The target was GTP pyrophosphokinase (HD domain) from Escherichia coli.

Target sequence: LLWRGVEMVEILSTLSMDIDTLRAALLFPLADANVVSEDVLRESVGKSVVNLIHGVRDMAAIRQLKATHTDSVSSEQVDNVRRMLLAMVDDFRCVVIKLAERIAHL

Starting antibody Fv, numbered sequentially along each chain: VH: QVQLQESGPGLVKPSQTLSLTCSFSGFSSTDRSFEIGWIRQPSGKGLEWLAHILSSDVKYYNPSLKSRLTISKDTSKNQVSLKITSVTAADTAVYFCARLGTYYSFKPSWGQGTLVTVSS VL: DIQMTQSTSSLSASVGDRVTITCRASQSIGKYLNWYQQKPGKAVKLLIYWASNLDSGVPSRFSGSGSGTDYTLTISSLQQEDFATYFCQQDFDDPPTFGQGTKLEIK

Structure prediction before any mutation:
């Protein structure tokens, strides 16, 4: 998990991304796997980096929506999609981190 | 429906401990969106953050007041408490509790406030 | 800590005026800015969250804009009930911090 974060940082560093983006990329695999609690992360790297990590996680919200076994969309699912759209509009860095994750996965 | 209600003593004598309670509803102290804080406002002045507490019991305190502040939560009662020791007239203010904006809740929600006067 | 500055402490205006209140952050805070209204002796009322999103029940004459370090609250046509003090607050990092307030008074 940490090795994947290092790979993402290597990719992002060639793009001259800011330190918060690099910190979020390094820690994202651990946070996504729930190895480290968000509250511990917030104390360590600050609320702004945790918010960026959340933006990256929310980009998977479409998969969560498709994983329901109903034809209807719940209010929780609508909130998840809204959060994803807001993250994409508001902070382009989470898109770049997500792309780096996909590149590292290959 | 998120609701918060402060309760406090109204009048406190100098050097005593001020105890405040925030009763909340519409969310759980175990939700990852749980973040409740205390903000005060002296008469005619601005807003001053005092402390906040997370669902995991991680606590943040205003550094200039940290030695006098204790924040805690009681999950069985849906309450968050703040204690301020060794009060002086400078602690006279309206005290608000608020659900602070988190990634999951988006926007803050505030209680109505409770006036506390420190007077001998 | 991120310092929030409202350079104007007091503003005079008439009913029907367009009013703009400004707020500056000591560093970039992105969308993470809230606007509040407070009338004397009353509770703090949320107007705008995340820089530009109107809280439910807030009249459409209120709007927020800005990004980075510079933010504005605009009242497009001032009403009698809008005379109050307005605070900005950042939600970007711990601790939350507030501007000093801008008091909007009757001209």
């Amino acid at each position: 998990l940490l090795w994947r974060g290092v790979e993402m940082v290597e990719i992002l560093s060639t793009l001259s991304m800011d330190i918060d983006t690099l910190r979020a990329a390094l820690l994202f695999p651990l946070a996504d796997a729930n190895v480290v609690s968000e509250d511990v992360l917030r104390e360590s790297v600050g609320k702004s980096v945790v918010n960026l990590i959340h933006g990256v996680r929310d980009m998977a919200a479409i998969r969560q929506l498709k994983a329901t076994h109903t034809d209807s969309v719940s209010s929780e699912q609508v909130d998840n999609v809204r959060r994803m759209l807001l993250a994409m509009v508001d902070d382009f860095r989470c898109v770049v981190i997500k792309l780096a994750e996909r590149i590292a996965h290959l | 429906q998120v609701q918060l209600q402060e309760s406090g003593p109204g009048l406190v004598k100098p050097s005593q401990t001020l105890s405040l309670t925030c009763s909340f509803s519409g969310f759980s102290s175990t939700d990852r969106s749980f973040e409740i804080g205390w903000i005060r406002q002296p008469s005619g002045k601005g807003l001053e953050w005092l402390a906040h507490i997370l669902s995991s019991d991680v606590k943040y305190y205003n550094p200039s007041l940290k030695s006098r502040l204790t924040i805690s939560k009681d999950t069985s009662k849906n309450q968050v408490s703040l204690k301020i020791t060794s009060v002086t007239a400078a602690d006279t203010a309206v005290y608000f509790c608020a659900r602070l904006g988190t990634y999951y809740s988006f926007k803050p929600s505030w209680g109505q406030g409770t006036l506390v006067t420190v007077s001998s | 800590d991120i310092q929030m500055t409202q350079s104007t402490s007091s503003l005079s205006a008439s009913v029907g005026d367009r009013v703009t209140i400004t707020c500056r952050a000591s560093q970039s805070i992105g969308k993470y800015l809230n606007w509040y209204q407070q009338k004397p002796g009353k509770a703090v009322k949320l107007l705008i969250y995340w820089a530009s999103n109107l809280d439910s029940g807030v009249p459409s004459r209120f709007s927020g804009s800005g990004s980075g370090t510079d933010y504005t609250l605009t009242i497009s046509s001032l009403q009698q009930e809008d005379f109050a003090t307005y605070f900005c607050q950042q939600d970007f990092d711990d601790p939350p911090t507030f501007g000093q307030g801008t008091k909007l008074e009757i001209k």

The structures and binding effects described here may be plausible, but all were computed, not measured.

The first mutant combined VH p.Ser29Ala, p.Ser55Arg and p.Val58Tyr, and predicted binding was about the same. The antibody took a different pose, in which VH Arg55 formed a salt bridge with target Asp58, whereas serine had only grazed target Asp39. VH Tyr58 kept valine's packing against target Asp39 and added a hydrogen bond to it, but left target Glu43. VH position 29 made no lasting contact either way. The starting design was kept.

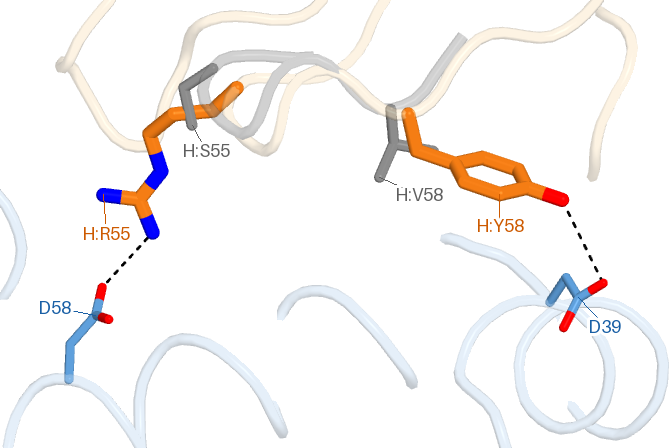
VH p.Val58Tyr and p.Ser55Arg are shown with the old binder laid onto the new pose, old side chains in gray, new ones in orange, and target Asp39 and Asp58 in blue. Each close-up shows one of several predicted models, with close polar atoms joined by dashes; the text counts only contacts that most of the models share.

The next mutant, VH p.Ser55Arg, p.Val58Tyr and p.Phe106Pro, was predicted to improve binding. VH Tyr58 rested against target Glu43, VH Arg55 had no steady partner, and VH Pro106 gave up phenylalanine's packing against target Arg82 and Arg83. Elsewhere, VH Glu35 gained a salt bridge with target Lys47, and VH Ser56 lost its hydrogen bond to target Asp39. Proline may have reshaped CDR-H3, but it was not tested alone. All three replacements were carried forward.

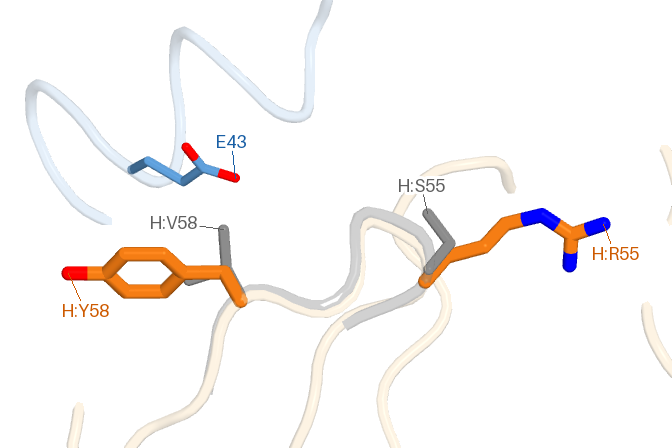
VH p.Val58Tyr and p.Ser55Arg appear with target Glu43, with the old binder laid onto the new pose.

Adding VH p.Leu54Met and p.Ser56Arg with VL p.Asp93Asn left the modelled interaction level with the best design so far. VH Met54 lay against target Arg42, as the similarly hydrophobic leucine had. VH Arg56 exchanged serine's hydrogen bond to target Glu43 for one from its own backbone to target Asp39. VL Asn93 kept the bond to the backbone of target Lys47 and added one to target Ser48. These replacements were not retained.

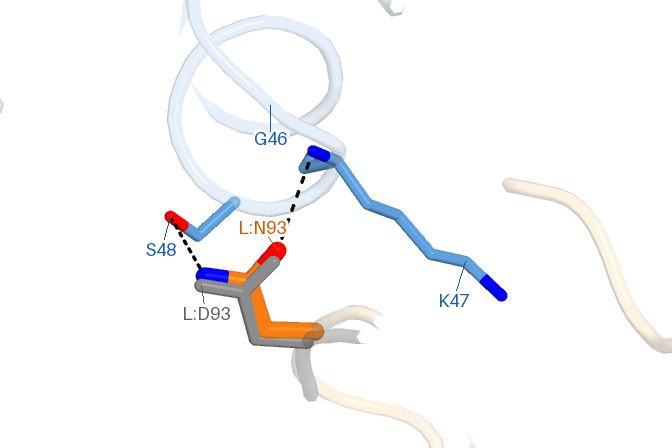
VL p.Asp93Asn is drawn beside target Gly46, Lys47 and Ser48.

With VH p.Leu54Trp, VH p.Tyr103Leu and VL p.Tyr32Asn, the modelled interaction got far weaker. No reliable pose emerged, so only the old contacts offered clues. VH Leu54 had touched target Arg42, and VL Tyr32 target Asn51. VH Tyr103 had covered target Asn51, His54 and Asp58, making a hydrogen bond to the last that a leucine side chain could not supply.

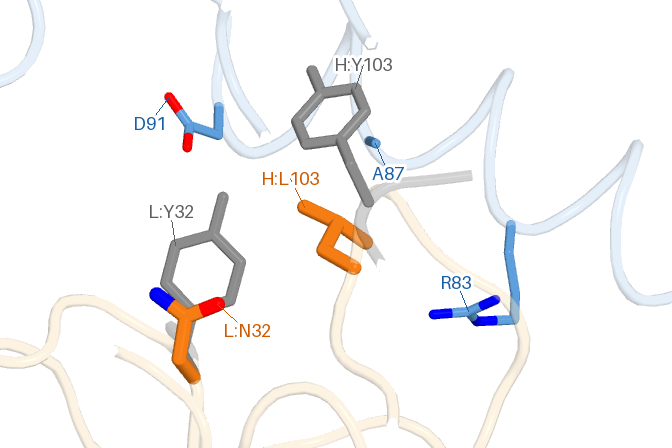
VH p.Tyr103Leu and VL p.Tyr32Asn are shown with target Arg83, Ala87 and Asp91, with the old binder superimposed on the new pose.

VH p.Leu54Tyr and p.Tyr60Glu, together with VL p.Asp94Glu, were predicted to impair binding severely. All three original residues had met target Arg42: VH Leu54 by packing, VH Tyr60 glancingly and VL Asp94 through a salt bridge. Changing bulk and charge around one arginine may have been too disruptive, although the new complex was too uncertain to show this.

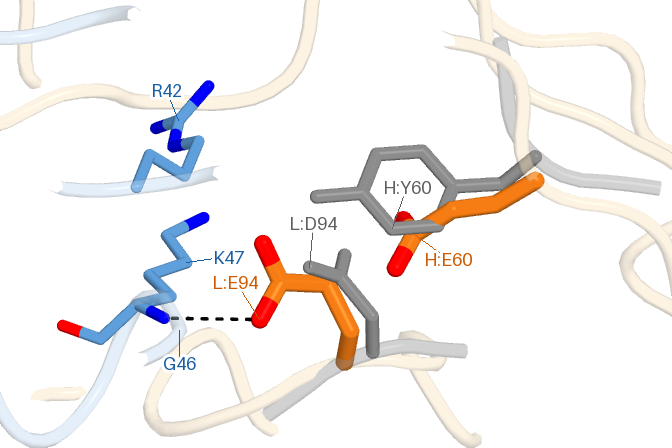
VL p.Asp94Glu and VH p.Tyr60Glu appear with target Arg42, Gly46 and Lys47.

A mutant carrying VH p.Leu54Asp, VH p.Tyr60Gln and VL p.Phe92His also gave a much weaker modelled interaction, with no trustworthy placement. It put a charge in place of the leucine beside target Arg42, removed the tyrosine that brushed the same residue, and swapped the phenyl ring against target Ser48 for a more polar one. Lost hydrophobic packing was a possible cause.

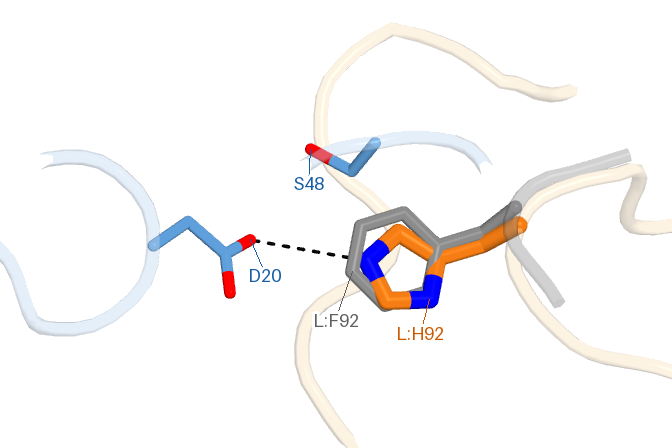
VL p.Phe92His is shown with target Asp20 and Ser48, with the old binder laid onto the new pose.

On its own, VH p.Tyr103His was predicted to impair binding. The smaller ring in CDR-H3 still met target His54, but lost the packing against target Asn51 and Asp58 and the hydrogen bond to Asp58. New CDR-H2 contacts with target Asp39 did not compensate. This single replacement suggested that tyrosine's reach and hydroxyl group mattered here.

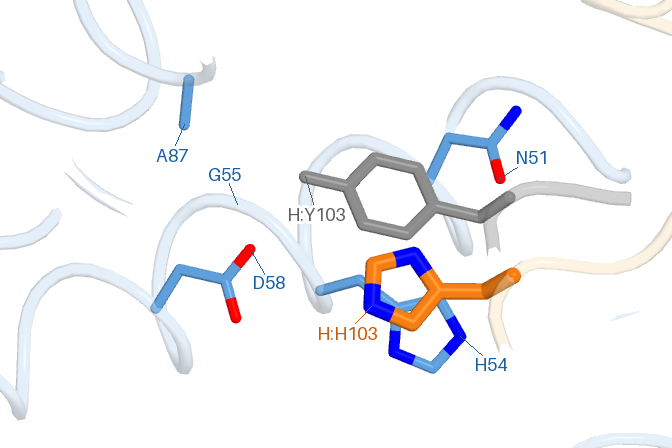
VH p.Tyr103His is drawn among target Asn51, His54 and Asp58.

Next door, VH p.Tyr104Asn probably weakened the modelled interaction. Tyrosine had leaned on target His54 and hydrogen-bonded to target Asp58, while the short asparagine hardly reached the histidine. The salt bridge from VH Glu35 to target Lys47 also disappeared. With the outcome in doubt, neither loss could be firmly blamed, and the tyrosine stayed.

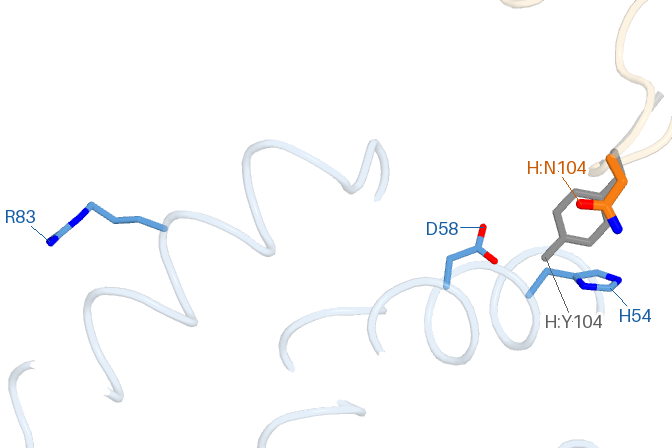
VH p.Tyr104Asn appears beside target His54, Asp58 and Arg83.

The combination of VH p.Arg32Asn, p.Glu35Lys and p.Tyr103Gln was predicted to impair binding greatly, and its pose could not be settled. VH Arg32 had lacked a steady partner, but VH Glu35 had paired with target Arg42 and Lys47, which a lysine would be expected to repel. The ring of VH Tyr103 went at the same time, so the charge reversal could not be judged separately.

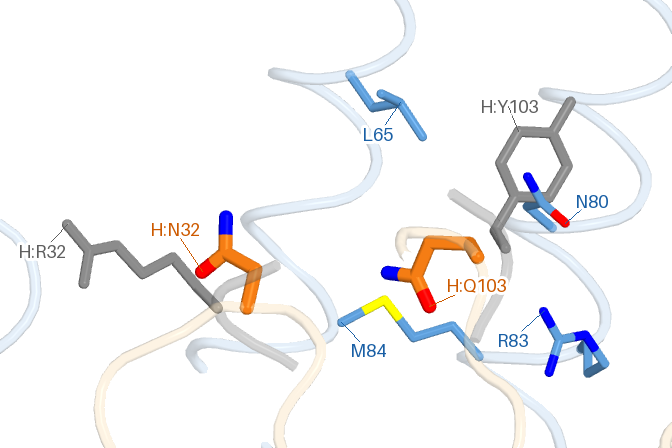
VH p.Tyr103Gln and p.Arg32Asn are shown with target Leu65, Asn80, Arg83 and Met84, with the old binder overlaid on the new pose.

After VH p.His52Tyr, p.Gly101Asp and p.Tyr103Leu, the modelled interaction was again far weaker, without a dependable structure. VH His52 had only skimmed target Arg42, while the backbone of VH Gly101 had hydrogen-bonded to target Lys47. Giving glycine a side chain might have crowded or distorted the loop, on top of removing the tyrosine that reached target Asp58.

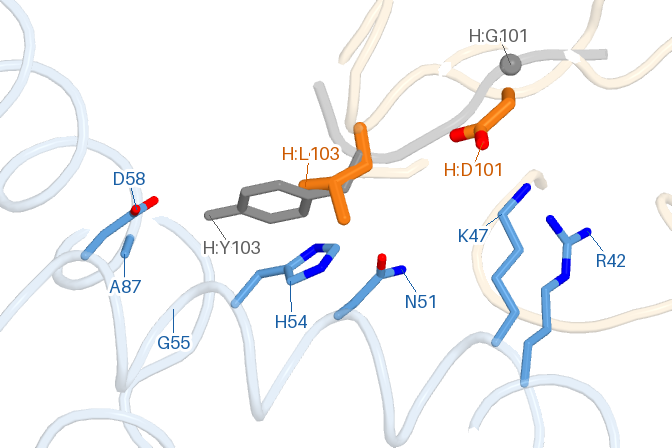
VH p.Tyr103Leu and p.Gly101Asp are drawn with target Arg42, Lys47, Asn51, His54 and Asp58.

Pairing VH p.Tyr58Phe with VL p.Lys31Arg made little difference to predicted binding. VH Phe58 stayed against target Glu43 and spread onto target Asp39 and Val40, so the hydroxyl seemed dispensable. VL Arg31 reproduced lysine's packing and salt bridge with target Asp90. Both replacements preserved the existing chemistry, and neither was adopted.

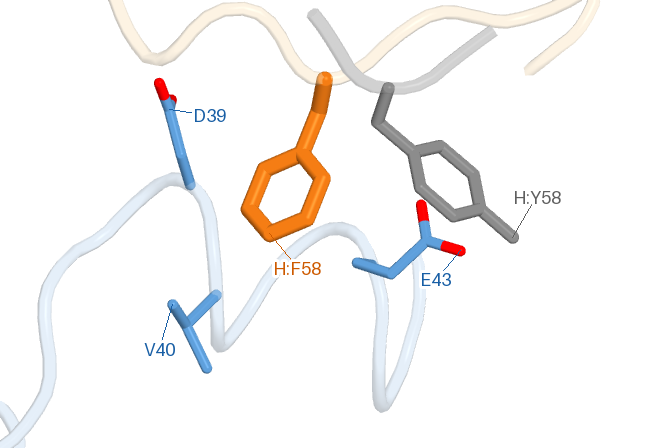
VH p.Tyr58Phe appears with target Asp39, Val40 and Glu43.

The single replacement VH p.Tyr104Asp left the modelled interaction essentially unchanged. Like asparagine, aspartate made only slight contact with target His54 and lost the hydrogen bond to target Asp58. An aromatic ring therefore did not appear essential at this position. The contacts did not explain why the two short side chains fared differently, and the best design so far stood.

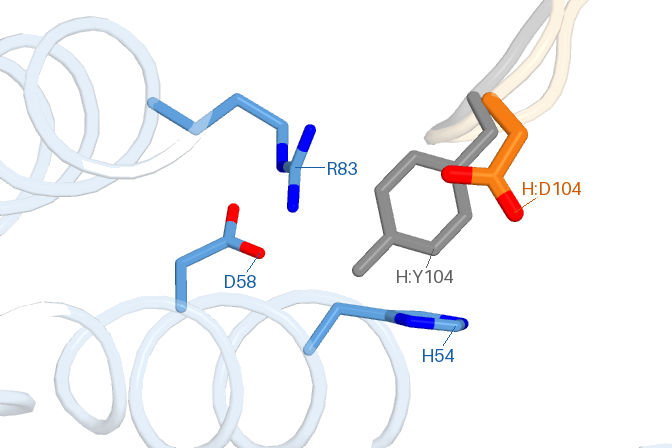
VH p.Tyr104Asp is shown beside target His54, Asp58 and Arg83.

With VH p.Glu35Ala and VL p.Asp94Glu, predicted binding held steady. Alanine gave up the salt bridges to target Arg42 and Lys47, while VL Glu94 kept aspartate's bridge to that arginine and also lay against the lysine. Either the longer acid compensated, or VH Glu35 contributed less than its contacts implied. The pair was not carried forward.

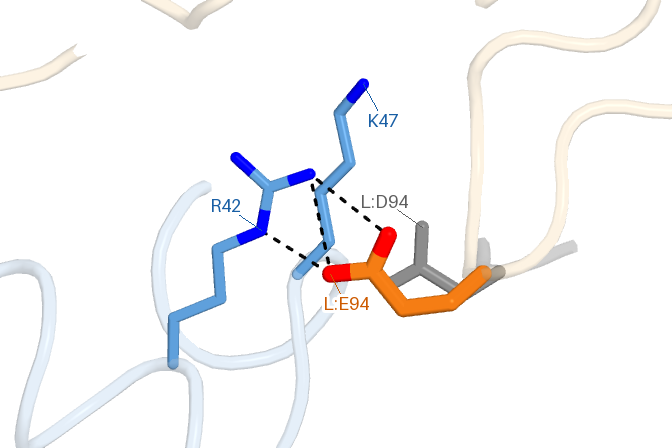
VL p.Asp94Glu is drawn with target Arg42 and Lys47.

VH p.Glu35Trp, p.Tyr58His and p.Tyr103His together made the modelled interaction weaker. VH Trp35 lost the salt bridges and scarcely met target Arg42, whereas VH His58 stayed on target Glu43 and hydrogen-bonded to it. VH His103 again retained only target His54. Since that replacement had been unfavorable alone, it may have been enough to account for the result.

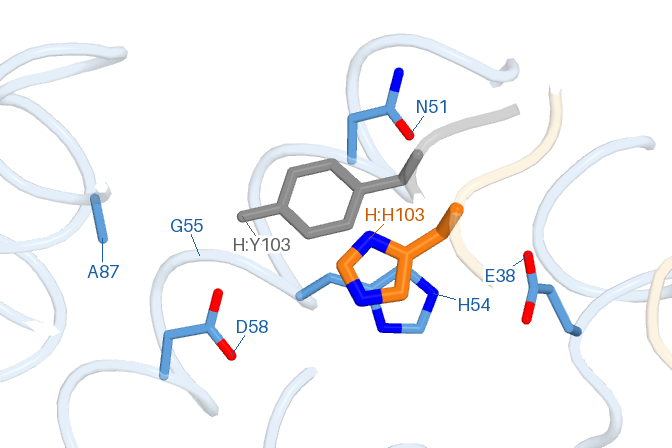
VH p.Tyr103His appears with target Glu38, Asn51, His54 and Asp58.

The mutant with VH p.Tyr60Gln and VL p.Asp93Thr was predicted to bind about as well as the best design so far. VH Gln60 lost a marginal contact with target Arg42. VL Thr93 lost both the hydrogen bond to the backbone of target Lys47 and the packing against target Ser48. Those contacts seemed expendable, but nothing was gained and the mutant was set aside.

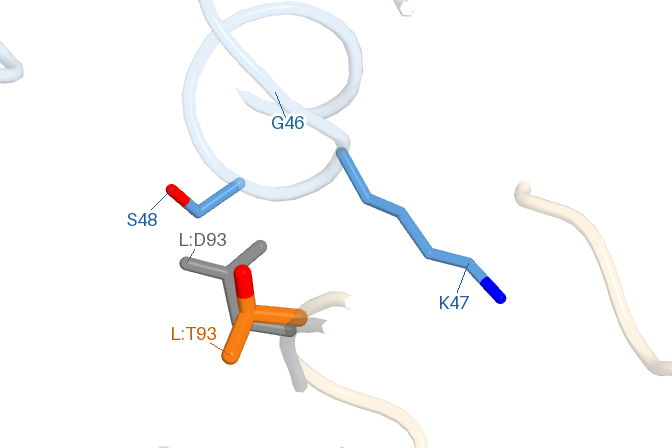
VL p.Asp93Thr is shown next to target Gly46, Lys47 and Ser48.

In CDR-H1, VH p.Ile36Val was predicted to improve binding. Neither isoleucine nor valine made lasting contact with the target, but VH Tyr60 gained a hydrogen bond to target Arg42. Trimming one carbon may have let neighboring parts of the antibody settle differently, an indirect effect that the contacts could not establish. Valine became part of the best design so far.

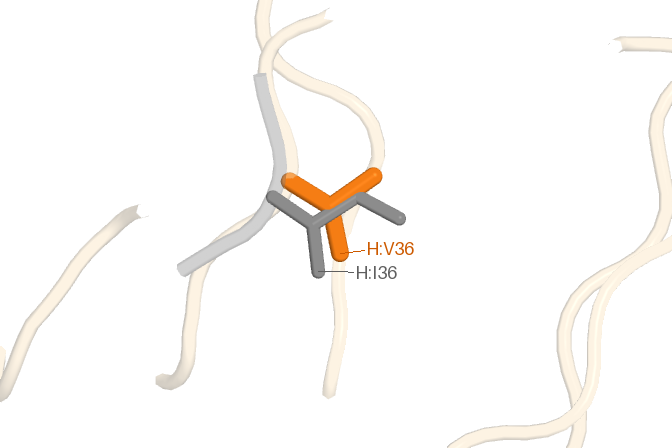
VH p.Ile36Val is shown with no target residue close enough to be drawn.

On that background, VH p.Arg32Ser with VL p.Pro95Ser made the modelled interaction slightly stronger. VH Arg32 had by then formed a salt bridge with target Glu38, but also sat near the like charge of target Arg57. Neither new serine had a steady target contact. The pose shifted, giving backbone hydrogen bonds from VL Ser28 to target Arg93 and from VL Phe92 to target Ser48. VH Tyr60 switched to the backbone of target Arg42, and VH Tyr103 left target Asn51. Reduced repulsion or a more flexible CDR-L3 could have contributed, and both replacements were kept.

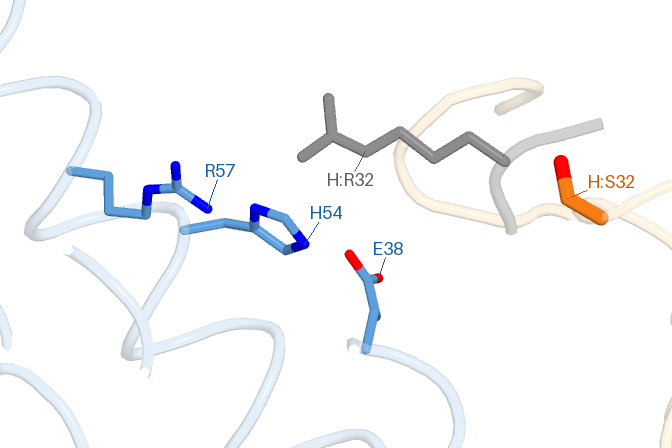
VH p.Arg32Ser is drawn with target Glu38, His54 and Arg57.

Introducing VH p.Arg55Ser, VH p.Pro106Tyr and VL p.Lys31Arg produced no clear change in predicted binding. VH Ser55 lost the salt bridge that arginine now made with target Asp39, while VL Arg31 added one to target Asp90, where lysine had only packed. VH Tyr106 just grazed target Met88, and VL Asp91 lost its bridge to target Lys47. Gains and losses may have cancelled, and the replacements were dropped.

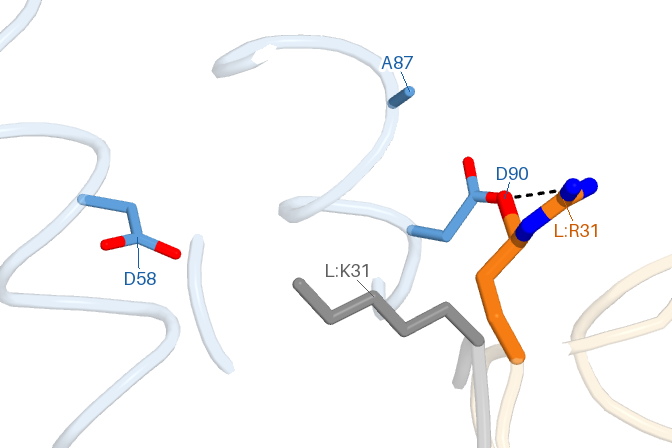
VL p.Lys31Arg appears with target Asp58, Ala87 and Asp90.

The best design overall thus carried VH p.Arg32Ser, p.Ile36Val, p.Ser55Arg, p.Val58Tyr and p.Phe106Pro, plus VL p.Pro95Ser. Its modelled interaction was far stronger than that of the starting design, with moderate confidence in the predicted interface.

Final sequence: VH: QVQLQESGPGLVKPSQTLSLTCSFSGFSSTDSSFEVGWIRQPSGKGLEWLAHILRSDYKYYNPSLKSRLTISKDTSKNQVSLKITSVTAADTAVYFCARLGTYYSPKPSWGQGTLVTVSS VL: DIQMTQSTSSLSASVGDRVTITCRASQSIGKYLNWYQQKPGKAVKLLIYWASNLDSGVPSRFSGSGSGTDYTLTISSLQQEDFATYFCQQDFDDSPTFGQGTKLEIK

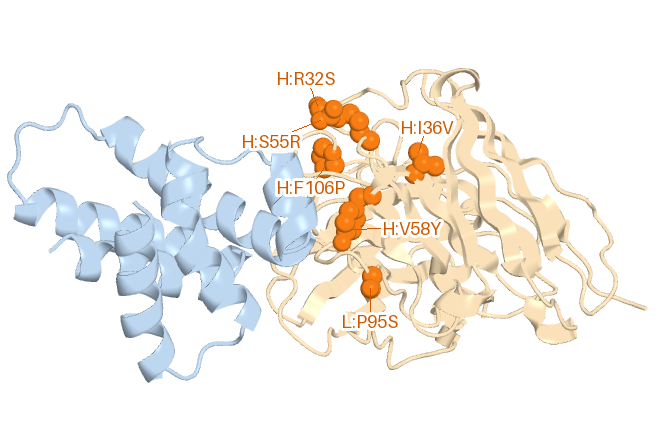
The whole final complex is shown with the target in pale blue, the binder in pale orange and the side chains that differ from the start as orange spheres.

For this target, the predictions most clearly favored tyrosine at VH 103, long enough to lie against target His54 and hydrogen-bond to target Asp58. They also favored acidic partners for target Arg42 and Lys47, supplied by VH Glu35, VL Asp91 and VL Asp94, although not every salt bridge was needed. In CDR-H2, the preferred design placed an aliphatic side chain at VH 54 against target Arg42, an arginine at VH 55 by target Asp39 and an aromatic ring at VH 58 against target Glu43. VL Tyr32 and Phe92 covered the area around target Asn51, and either lysine or arginine at VL 31 suited target Asp90. Away from the contacts, valine was preferred to isoleucine at VH 36.

The predictions argued against replacing VH Tyr103. More tentatively, because these came only in combinations, they disfavored an aromatic or acidic residue at VH 54, lysine at VH 35, aspartate at VH 101, and smaller polar residues in place of VL Tyr32 or Phe92.